The target was the energy transducer TonB from Chitinophaga sp. XS-30.

Target sequence: MQRISGHFFFIKQAIRANGHPFHKPVLLPDIDPNHQYCHTLLNETPPRFKQGIPALAKILKDSIRYPLTAIQDGVGGTVEVGFVLDTSGNIRDVHILKSVRDDIDREAARVIQFISTGWEPGIQNDKKVEVKFHMPIKFSPPTGKHKKRYLRKHHPGYLDR

Starting minibinder: MTERERSLQAMKERDEAEHRRLIAEIRRQQREDGDEELADEYLRLEQAADNLNEMMMNYYRERLQ

Predicted complex (target, then binder):
């Protein structure tokens, strides 16, 4: 478990979680040697996005659009999306494991299509294997001036009504 | 160093290089939009990274049960 916690801390440490001021970049963590040994000890290699984790995170960040109806209603939550990464490096069987609401669920499923190809498959005992992933996607509705900025950027004219 | 260890090290080096490129691109995009847009971009990136961390944690939990 500690080796898994090390991997978990790797990705999270890319985030400046302490709320530092605007002028500092978000940095992904340096690779932890314990993280590397976790893969070795399991005799299994998880699927890997060929462009790397930072590129994957950017695609997800750029793809998510907060549904207007959910912004209006102030609704958010965490959708859990399940899918299979097949032996050809493609995603299939996208489905909702934990729902929030139809509009938000639809957006969460749509986002997965932007990362549906470009993977190296998982390897177990030197053979390609299919891997099931469960990805939580958290939707936090924008409020205050963030809401106004979001609406002006993504729904032009809405605030003039 | 084993072939697997060399492969893991190569992944580390690629991820570090991609991280540097991503940060440079974010800084370039946001300089024109001001500090509030930069903060918004970092928060969205942080959230995406958290989502990916939990996905990988779920993967490992299922294997180490």
């Amino acid at each position: 478990m500690q080796r898994i916690s090390g991997h978990f801390f790797f990705i999270k440490q890319a985030i400046r979680a302490n709320g530092h001021p605007f002028h500092k970049p978000v940095l992904l963590p340096d690779i932890d040697p314990n993280h590397q040994y976790c893969h070795t000890l399991l005799n299994e290699t998880p699927p890997r996005f060929k462009q790397g984790i930072p590129a994957l995170a950017k695609i997800l960040k750029d793809s998510i659009r907060y549904p207007l109806t959910a912004i209006q209603d102030g609704v958010g939550g965490t959708v859990e999306v399940g899918f299979v990464l097949d032996t050809s490096g493609n995603i299939r069987d996208v489905h909702i494991l934990k729902s929030v609401r139809d509009d938000i669920d639809r957006e969460a499923a749509r986002v997965i299509q932007f990362i549906s190809t470009g993977w190296e498959p998982g390897i177990q005992n030197d053979k390609k294997v299919e891997v099931k992933f469960h990805m939580p996607i958290k939707f936090s509705p924008p409020t205050g001036k963030h809401k106004k900025r979001y609406l002006r950027k993504h729904h032009p004219g809405y605030l003039d009504r | 160093m084993t072939e697997r260890e060399r492969s893991l090290q190569a992944m580390k080096e690629r991820d570090e290089a991609e991280h540097r490129r991503l940060i440079a691109e974010i800084r370039r995009q946001q300089r024109e939009d001001g500090d509030e847009e930069l903060a918004d971009e970092y928060l969205r990136l942080e959230q995406a990274a958290d989502n990916l961390n939990e996905m990988m944690m779920n993967y490992y939990r299922e294997r180490l049960q």

Every structure and every effect on binding described here was computed, and none was measured.

We began with two substitutions in the binder's second helix, E to A at position 41 and M to F at 55. E41 had formed salt bridges with target K61 and K153, and M55 had rested on target F133 and M135. The mutant was predicted to bind far worse than the starting design. It had no reliable pose; lost charge pairing or a poorly fitting ring could have been responsible.

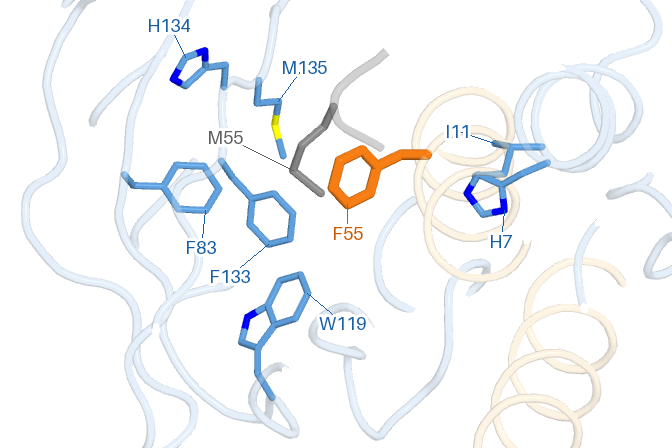
M to F at 55, overlaid on the earlier pose near target F133 and M135, with the old side chain gray, the new one orange and target residues blue. These views use one predicted model apiece and draw its polar contacts as dashes; the text follows the consensus of the predictions, so the two can differ.

Next came N to D at position 51, which had touched target P136, and M to Q at 55, against target F133 and M135. Should the binder carry both, its affinity was expected to fall steeply. No convincing complex emerged, perhaps because a charge and an amide suited that nonpolar surface poorly.

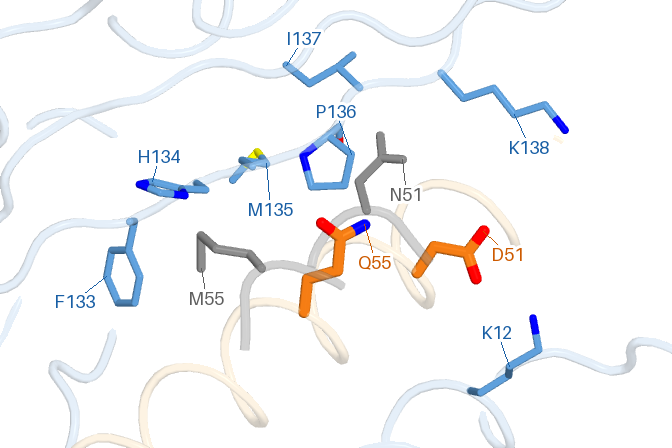
M to Q at 55 and N to D at 51, overlaid on the earlier pose near target F133, M135 and P136.

Then we had N to H at position 51, N to P at 53, R to Y at 61 and R to H at 63. N51 had touched target P136, N53 target F8 and I11, and R61 target M1, while R63 had paired with target E44. Here's what they did in the model: they lowered affinity sharply. The placement was uncertain. Proline in mid-helix was a natural suspect, since it cannot donate a backbone hydrogen bond.

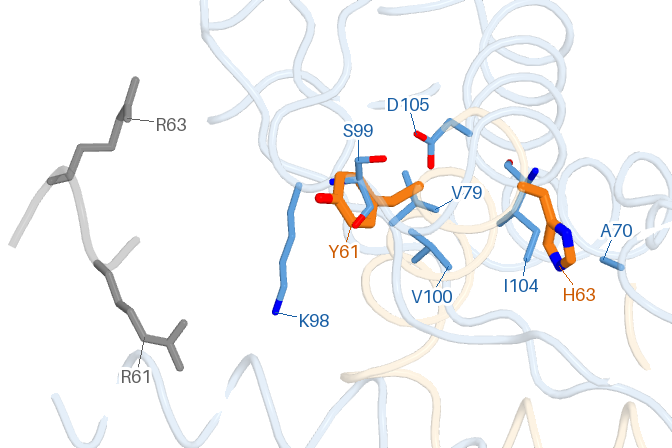
R to H at 63 and R to Y at 61, overlaid on the earlier pose with target A70, V79 and K98.

Another mutant combined L to V at position 8, R to Y at 44, E to R at 54 and Y to H at 60. L8 had no steady contact, R44 had hydrogen-bonded to target K61's backbone, E54 had touched target P136, and Y60 had lain against target I4, C38 and L42. Per the predictions, the set appeared to compromise binding severely. Without a dependable pose, the cause stayed unclear.

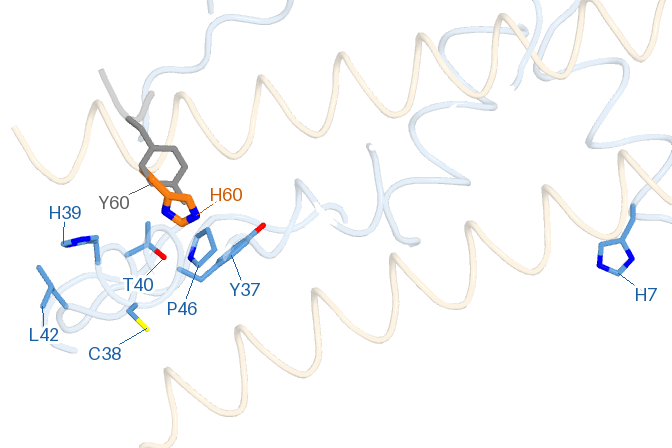
Y to H at 60, with target C38 and L42.

We moved to S to V at position 7, L to F at 22, E to D at 36 and A to Q at 48. S7 had no steady partner, L22 had touched target P54 and K58, E36 had paired with target K145 and R149, and A48 had faced target A57 and K61. This mutant probably bound far better, the model said, and it became the incumbent with all four substitutions.

The pose shifted. F22 met target R16, D36 kept the bridge to target R149, and Q48 additionally reached target L60, while V7 stayed free. Binder L52 also gained target M135. Glutamine's longer reach may have filled space that alanine left open, though no substitution was isolated.

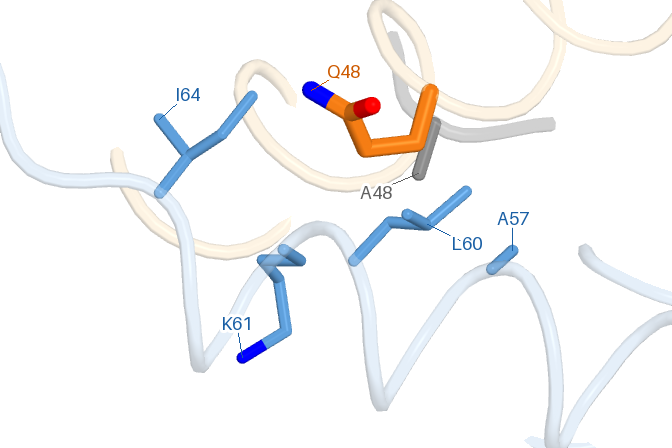
A to Q at 48, with target A57, L60 and K61.

On that background came D to S at position 40 and A to I at 49. D40 had touched target H146 and paired with R149, and A49 had touched target K12. With both aboard, affinity was predicted to drop far below the incumbent's. S40 lost its partners, I49 only grazed target V26 and A57, and binder L45 slipped off target I15. Losing the acid or adding branched bulk may have unseated the helix.

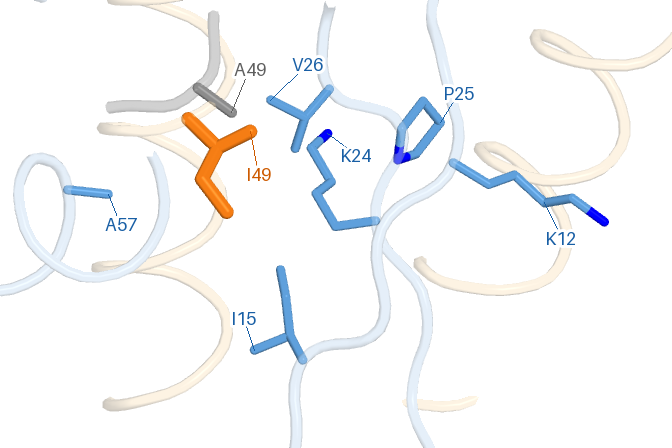
A to I at 49, with target K12, V26 and A57.

Two reversions followed, V to S at position 7, which lacked steady contacts, and D to E at 36, which had paired with target R149. Their computed effect was to lower affinity. S7 remained free, E36 hardly reached target R149, and binder L45 again left target I15. The shifted pose may have mattered more than the bridge itself.

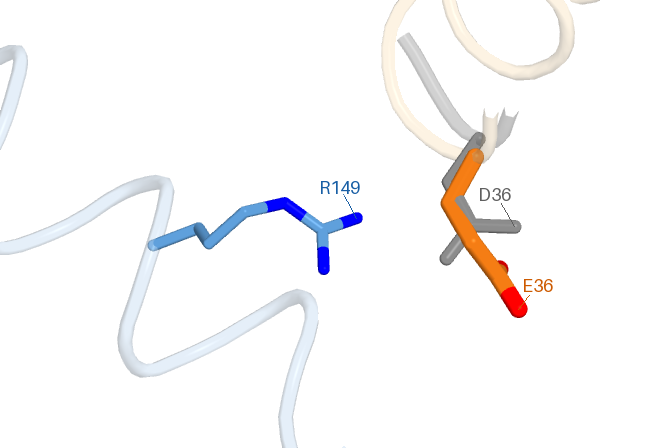
D to E at 36 beside target R149, with the old binder overlaid on the new pose.

D to E at position 36 returned with D to E at 40, D to K at 50 and L to F at 64. D36 and D40 had paired with target R149, D50 with target K12, and L64 had brushed target L41. In the model, the combination appeared neutral, and the incumbent stayed. In a different pose, E40 hydrogen-bonded to target H146, E36 skimmed it, and K50 and F64 had no steady partners. The old salt bridges therefore seemed replaceable.

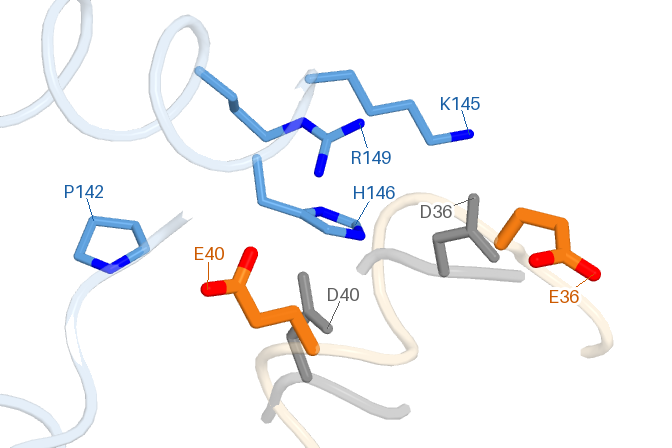
D to E at 40 and 36, with target H146 and R149.

Next were L to I at position 45, E to D at 54, M to E at 56 and N to Q at 58. L45 had packed against target I15, A57 and K61, E54 against target P136, and M56 against target P46 and F133; N58 had hydrogen-bonded to target H134's backbone. The mutant was predicted to bind far worse. It found no trustworthy pose, plausibly because glutamate at 56 put charge against a hydrophobic patch.

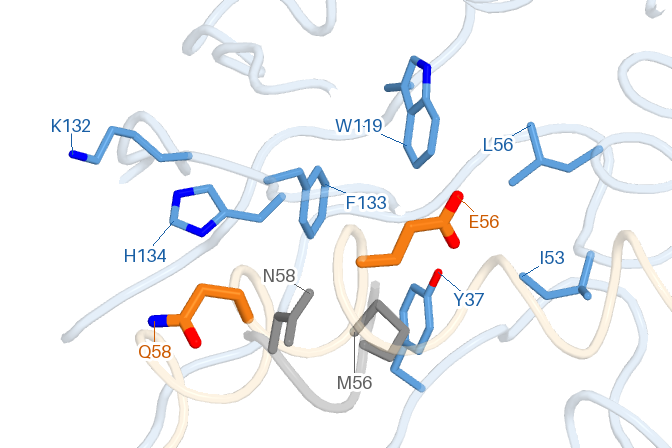
M to E at 56 and N to Q at 58, overlaid on the earlier pose near target F133 and H134.

Then came R to W at position 4, Q to N at 29, L to M at 52 and L to P at 64. R4 and L64 had grazed target L41, Q29 had touched target F22, and L52 had nestled among target L56, A57, L60 and M135. Should the binder carry these, its modelled affinity would plunge. The complex was too uncertain to interpret, though leucine's shape may have mattered at 52.

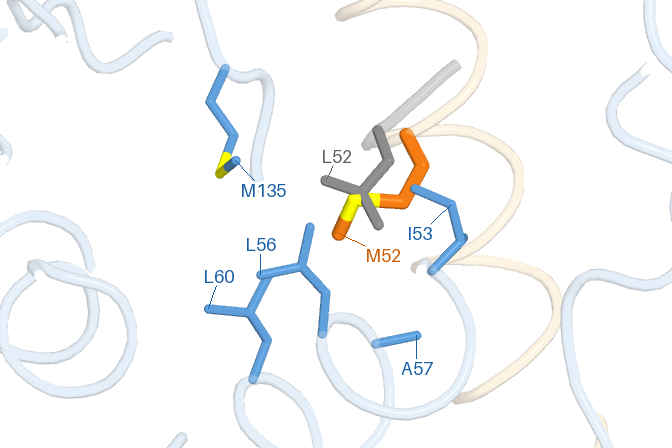
L to M at 52, with target L56, L60 and M135.

Another mutant carried D to Y at position 15, Q to V at 29, N to V at 51 and Y to N at 59. D15 had paired with target K12, Q29 had touched target F22, and N51 target P136 and I137. Y59 had hydrogen-bonded to target E44 and covered P46, V131 and F133. Here's what the set did to predicted affinity: it cut it drastically. No pose was credible; among other losses, asparagine probably could not replace tyrosine's broad ring.

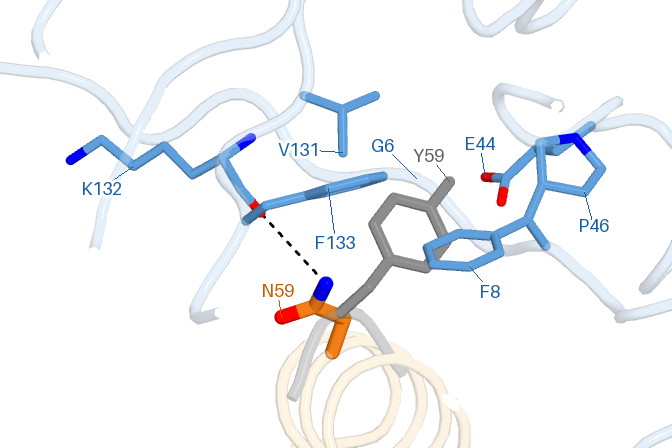
Y to N at 59, with target E44, P46, V131 and F133.

We continued with R to Y at position 4, Y to Q at 42, D to E at 50 and M to E at 55. R4 had brushed target L41, Y42 had hydrogen-bonded to the backbone of target G19 and H20, D50 had paired with target K12, and M55 had covered target F133 and M135. Per the model, binding appeared badly compromised. The pose was unresolved, as with every replacement of M55, suggesting that methionine's flexible, nonpolar chain fitted particularly well.

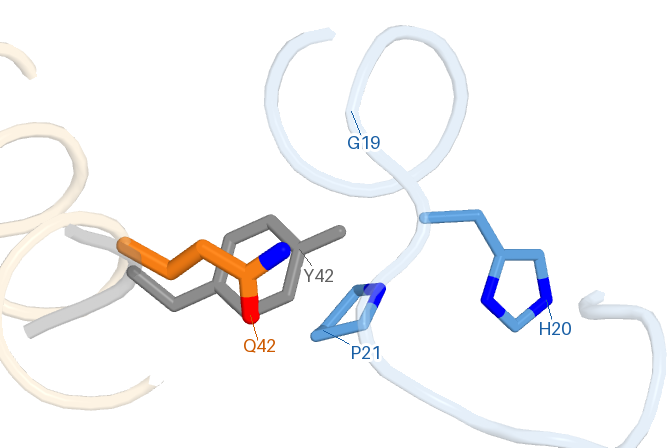
Y to Q at 42, overlaid on the earlier pose near target G19, H20 and P21.

Y to Q at position 42 recurred with I to V at 26. Besides its hydrogen bonding, Y42 had packed on target G19 and P21, while I26 had skimmed target F22. This mutant probably bound worse, by the calculation. Q42 merely grazed target R16, V26 had no steady partner, and binder D36 lost target R149. The smaller side chains may have given that edge less support.

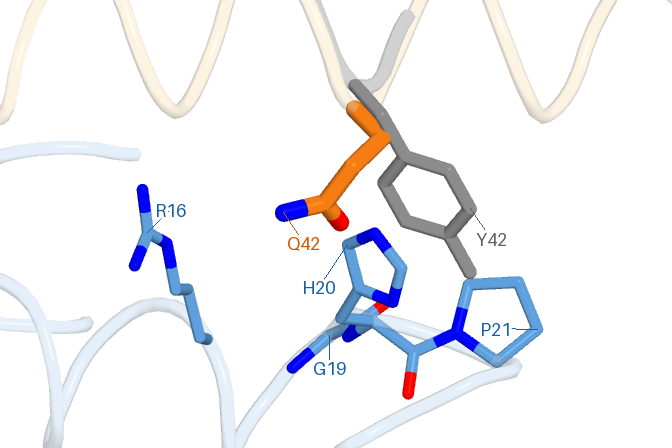
Y to Q at 42, with target R16, G19, H20 and P21.

Next came I to L at position 26, near target F22, and M to Y at 56, against target P46 and F133. With these, affinity was expected to fall. Y56 kept both partners and added a hydrogen bond to target P47's backbone, but L26 lost contact, and binder R44 lost its bond to target K61's backbone. The shift in pose may have cost more than the new contacts returned.

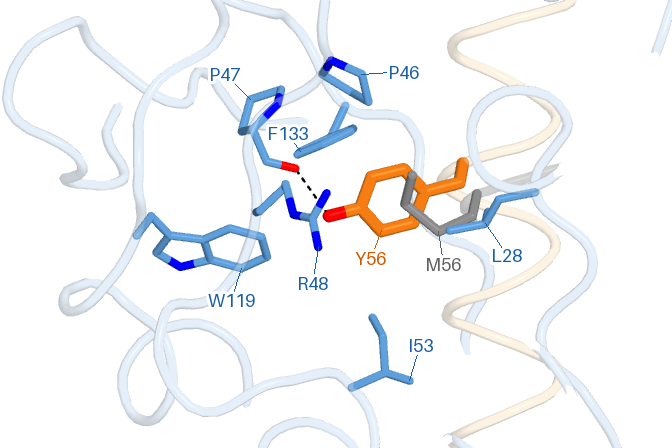
M to Y at 56, with target P46, P47 and F133.

Then we had D to E at position 15, which had paired with target K12, and E to F at 54, which had touched target P136. Here's what they did in the prediction: they left affinity about unchanged, and neither was kept. E15 only brushed target F9 and K12, while F54 still lay on target P136. Either both changes were mild, or the ring's packing offset the lost bridge.

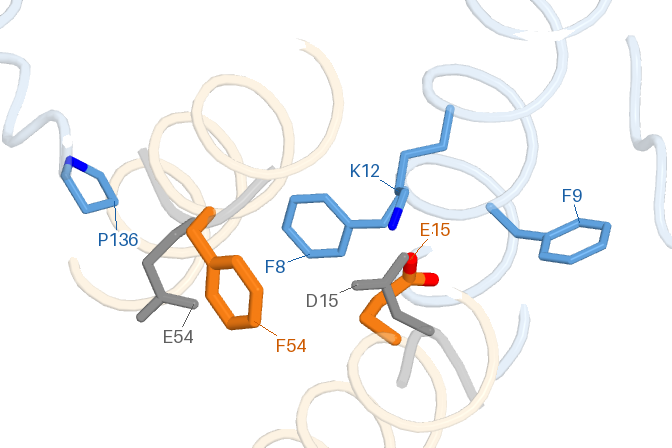
D to E at 15 and E to F at 54, with target F9, K12 and P136.

Another pair was E to Q at position 5 and L to A at 43, neither of which had steadily touched the target. Per the model, they appeared to boost binding, and this mutant became the incumbent. Q5 and A43 made no steady contact either, but the pose moved: binder R4 paired with target E44, and binder V7 and M11 settled on target L42, while binder D36 lost target R149. The benefit was presumably indirect, through the seating of the first helix.

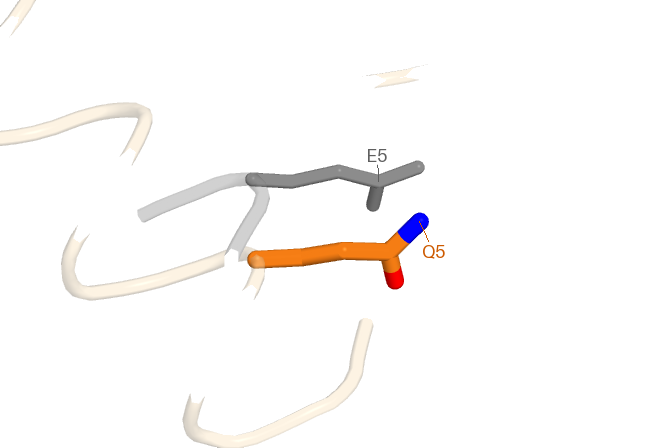
E to Q at 5, with the old binder overlaid on the new pose and no target residue near enough to draw.

From there came R to L at position 4, R to H at 28, L to K at 45 and L to Q at 52. R4 had paired with target E44, R28 had touched target F8, L45 target I15, A57 and K61, and L52 target L56, A57, L60 and M135. The mutant was predicted to bind far worse. It lacked a reliable pose; polar replacements probably disrupted the hydrophobic center, with K45 also facing a like charge in target K61.

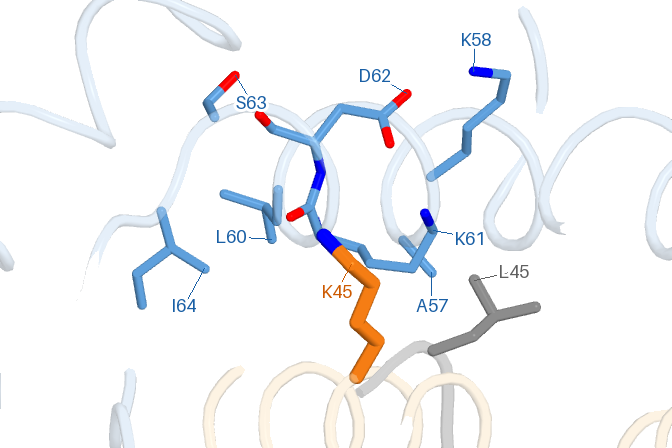
L to K at 45, overlaid on the earlier pose near target A57 and K61.

We turned to E to P at position 25, Q to H at 29, E to Q at 37 and E to P at 62. E25 had touched target I11, Q29 target F8, I11 and K12, and E37 had grazed target R149; E62 had hydrogen-bonded to target H134. Should the binder carry these, its computed affinity would fall steeply. No clear pose resulted, and a proline in each helix could have distorted the scaffold.

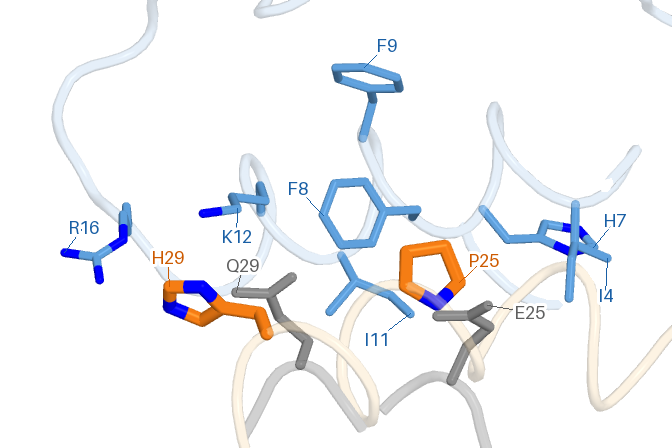
Q to H at 29 and E to P at 25, overlaid on the earlier pose near target F8, I11 and K12.

Then came E to I at position 25, against target I11, and N to Y at 51, against target P136. Here's what they did to predicted affinity: they lowered it greatly. The placement was again doubtful. Tyrosine may have crowded the target's strand, but the contacts offered no explanation.

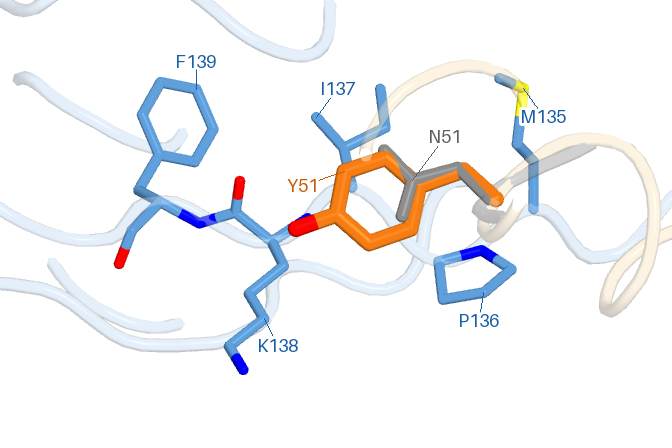
N to Y at 51, overlaid on the earlier pose near target M135, P136 and I137.

The best design overall thus carried E to Q at position 5, S to V at 7, L to F at 22, E to D at 36, L to A at 43 and A to Q at 48. It was predicted to bind far better than the start, with a confidently modelled interface.

Final sequence: MTERQRVLQAMKERDEAEHRRFIAEIRRQQREDGDDELADEYARLEQQADNLNEMMMNYYRERLQ

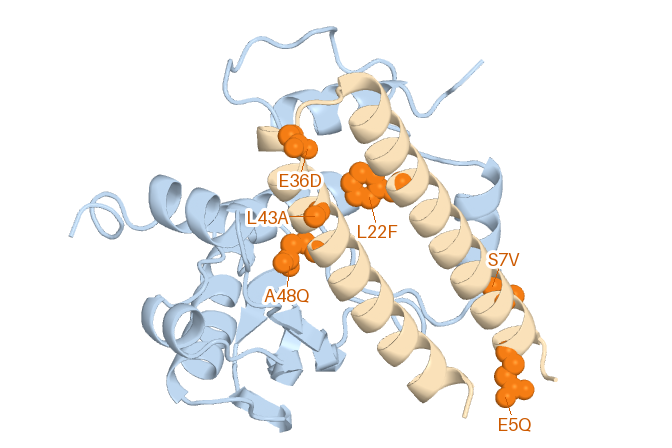
The whole final complex, with the target pale blue, the binder pale orange and side chains differing from the start as orange spheres.

So what did this target want? The predictions favored a nonpolar face on the binder's second helix: leucines at 45 and 52 against target I15, L56, A57 and L60, methionines at 55 and 56 around target F133, and tyrosine at 59 over target P46 and V131. Beside these, they favored glutamine at 48 reaching target L60, asparagine at 51 on target P136, and tyrosine at 42. The first helix added nonpolar packing, with V7 and M11 on target L42 and F22 on target I11 and P54.

Around the rim, the preferred design matched charges: binder D40 with target R149, binder E41 with target K61 and K153, and binder R4 and R63 with target E44. Positions 15, 50, 54 and 64 appeared more forgiving. The predictions argued against helical prolines, polar or charged replacements in the hydrophobic center, and added bulk at 49 or 51. Since every mutant changed several residues, these remained inferences about individual positions.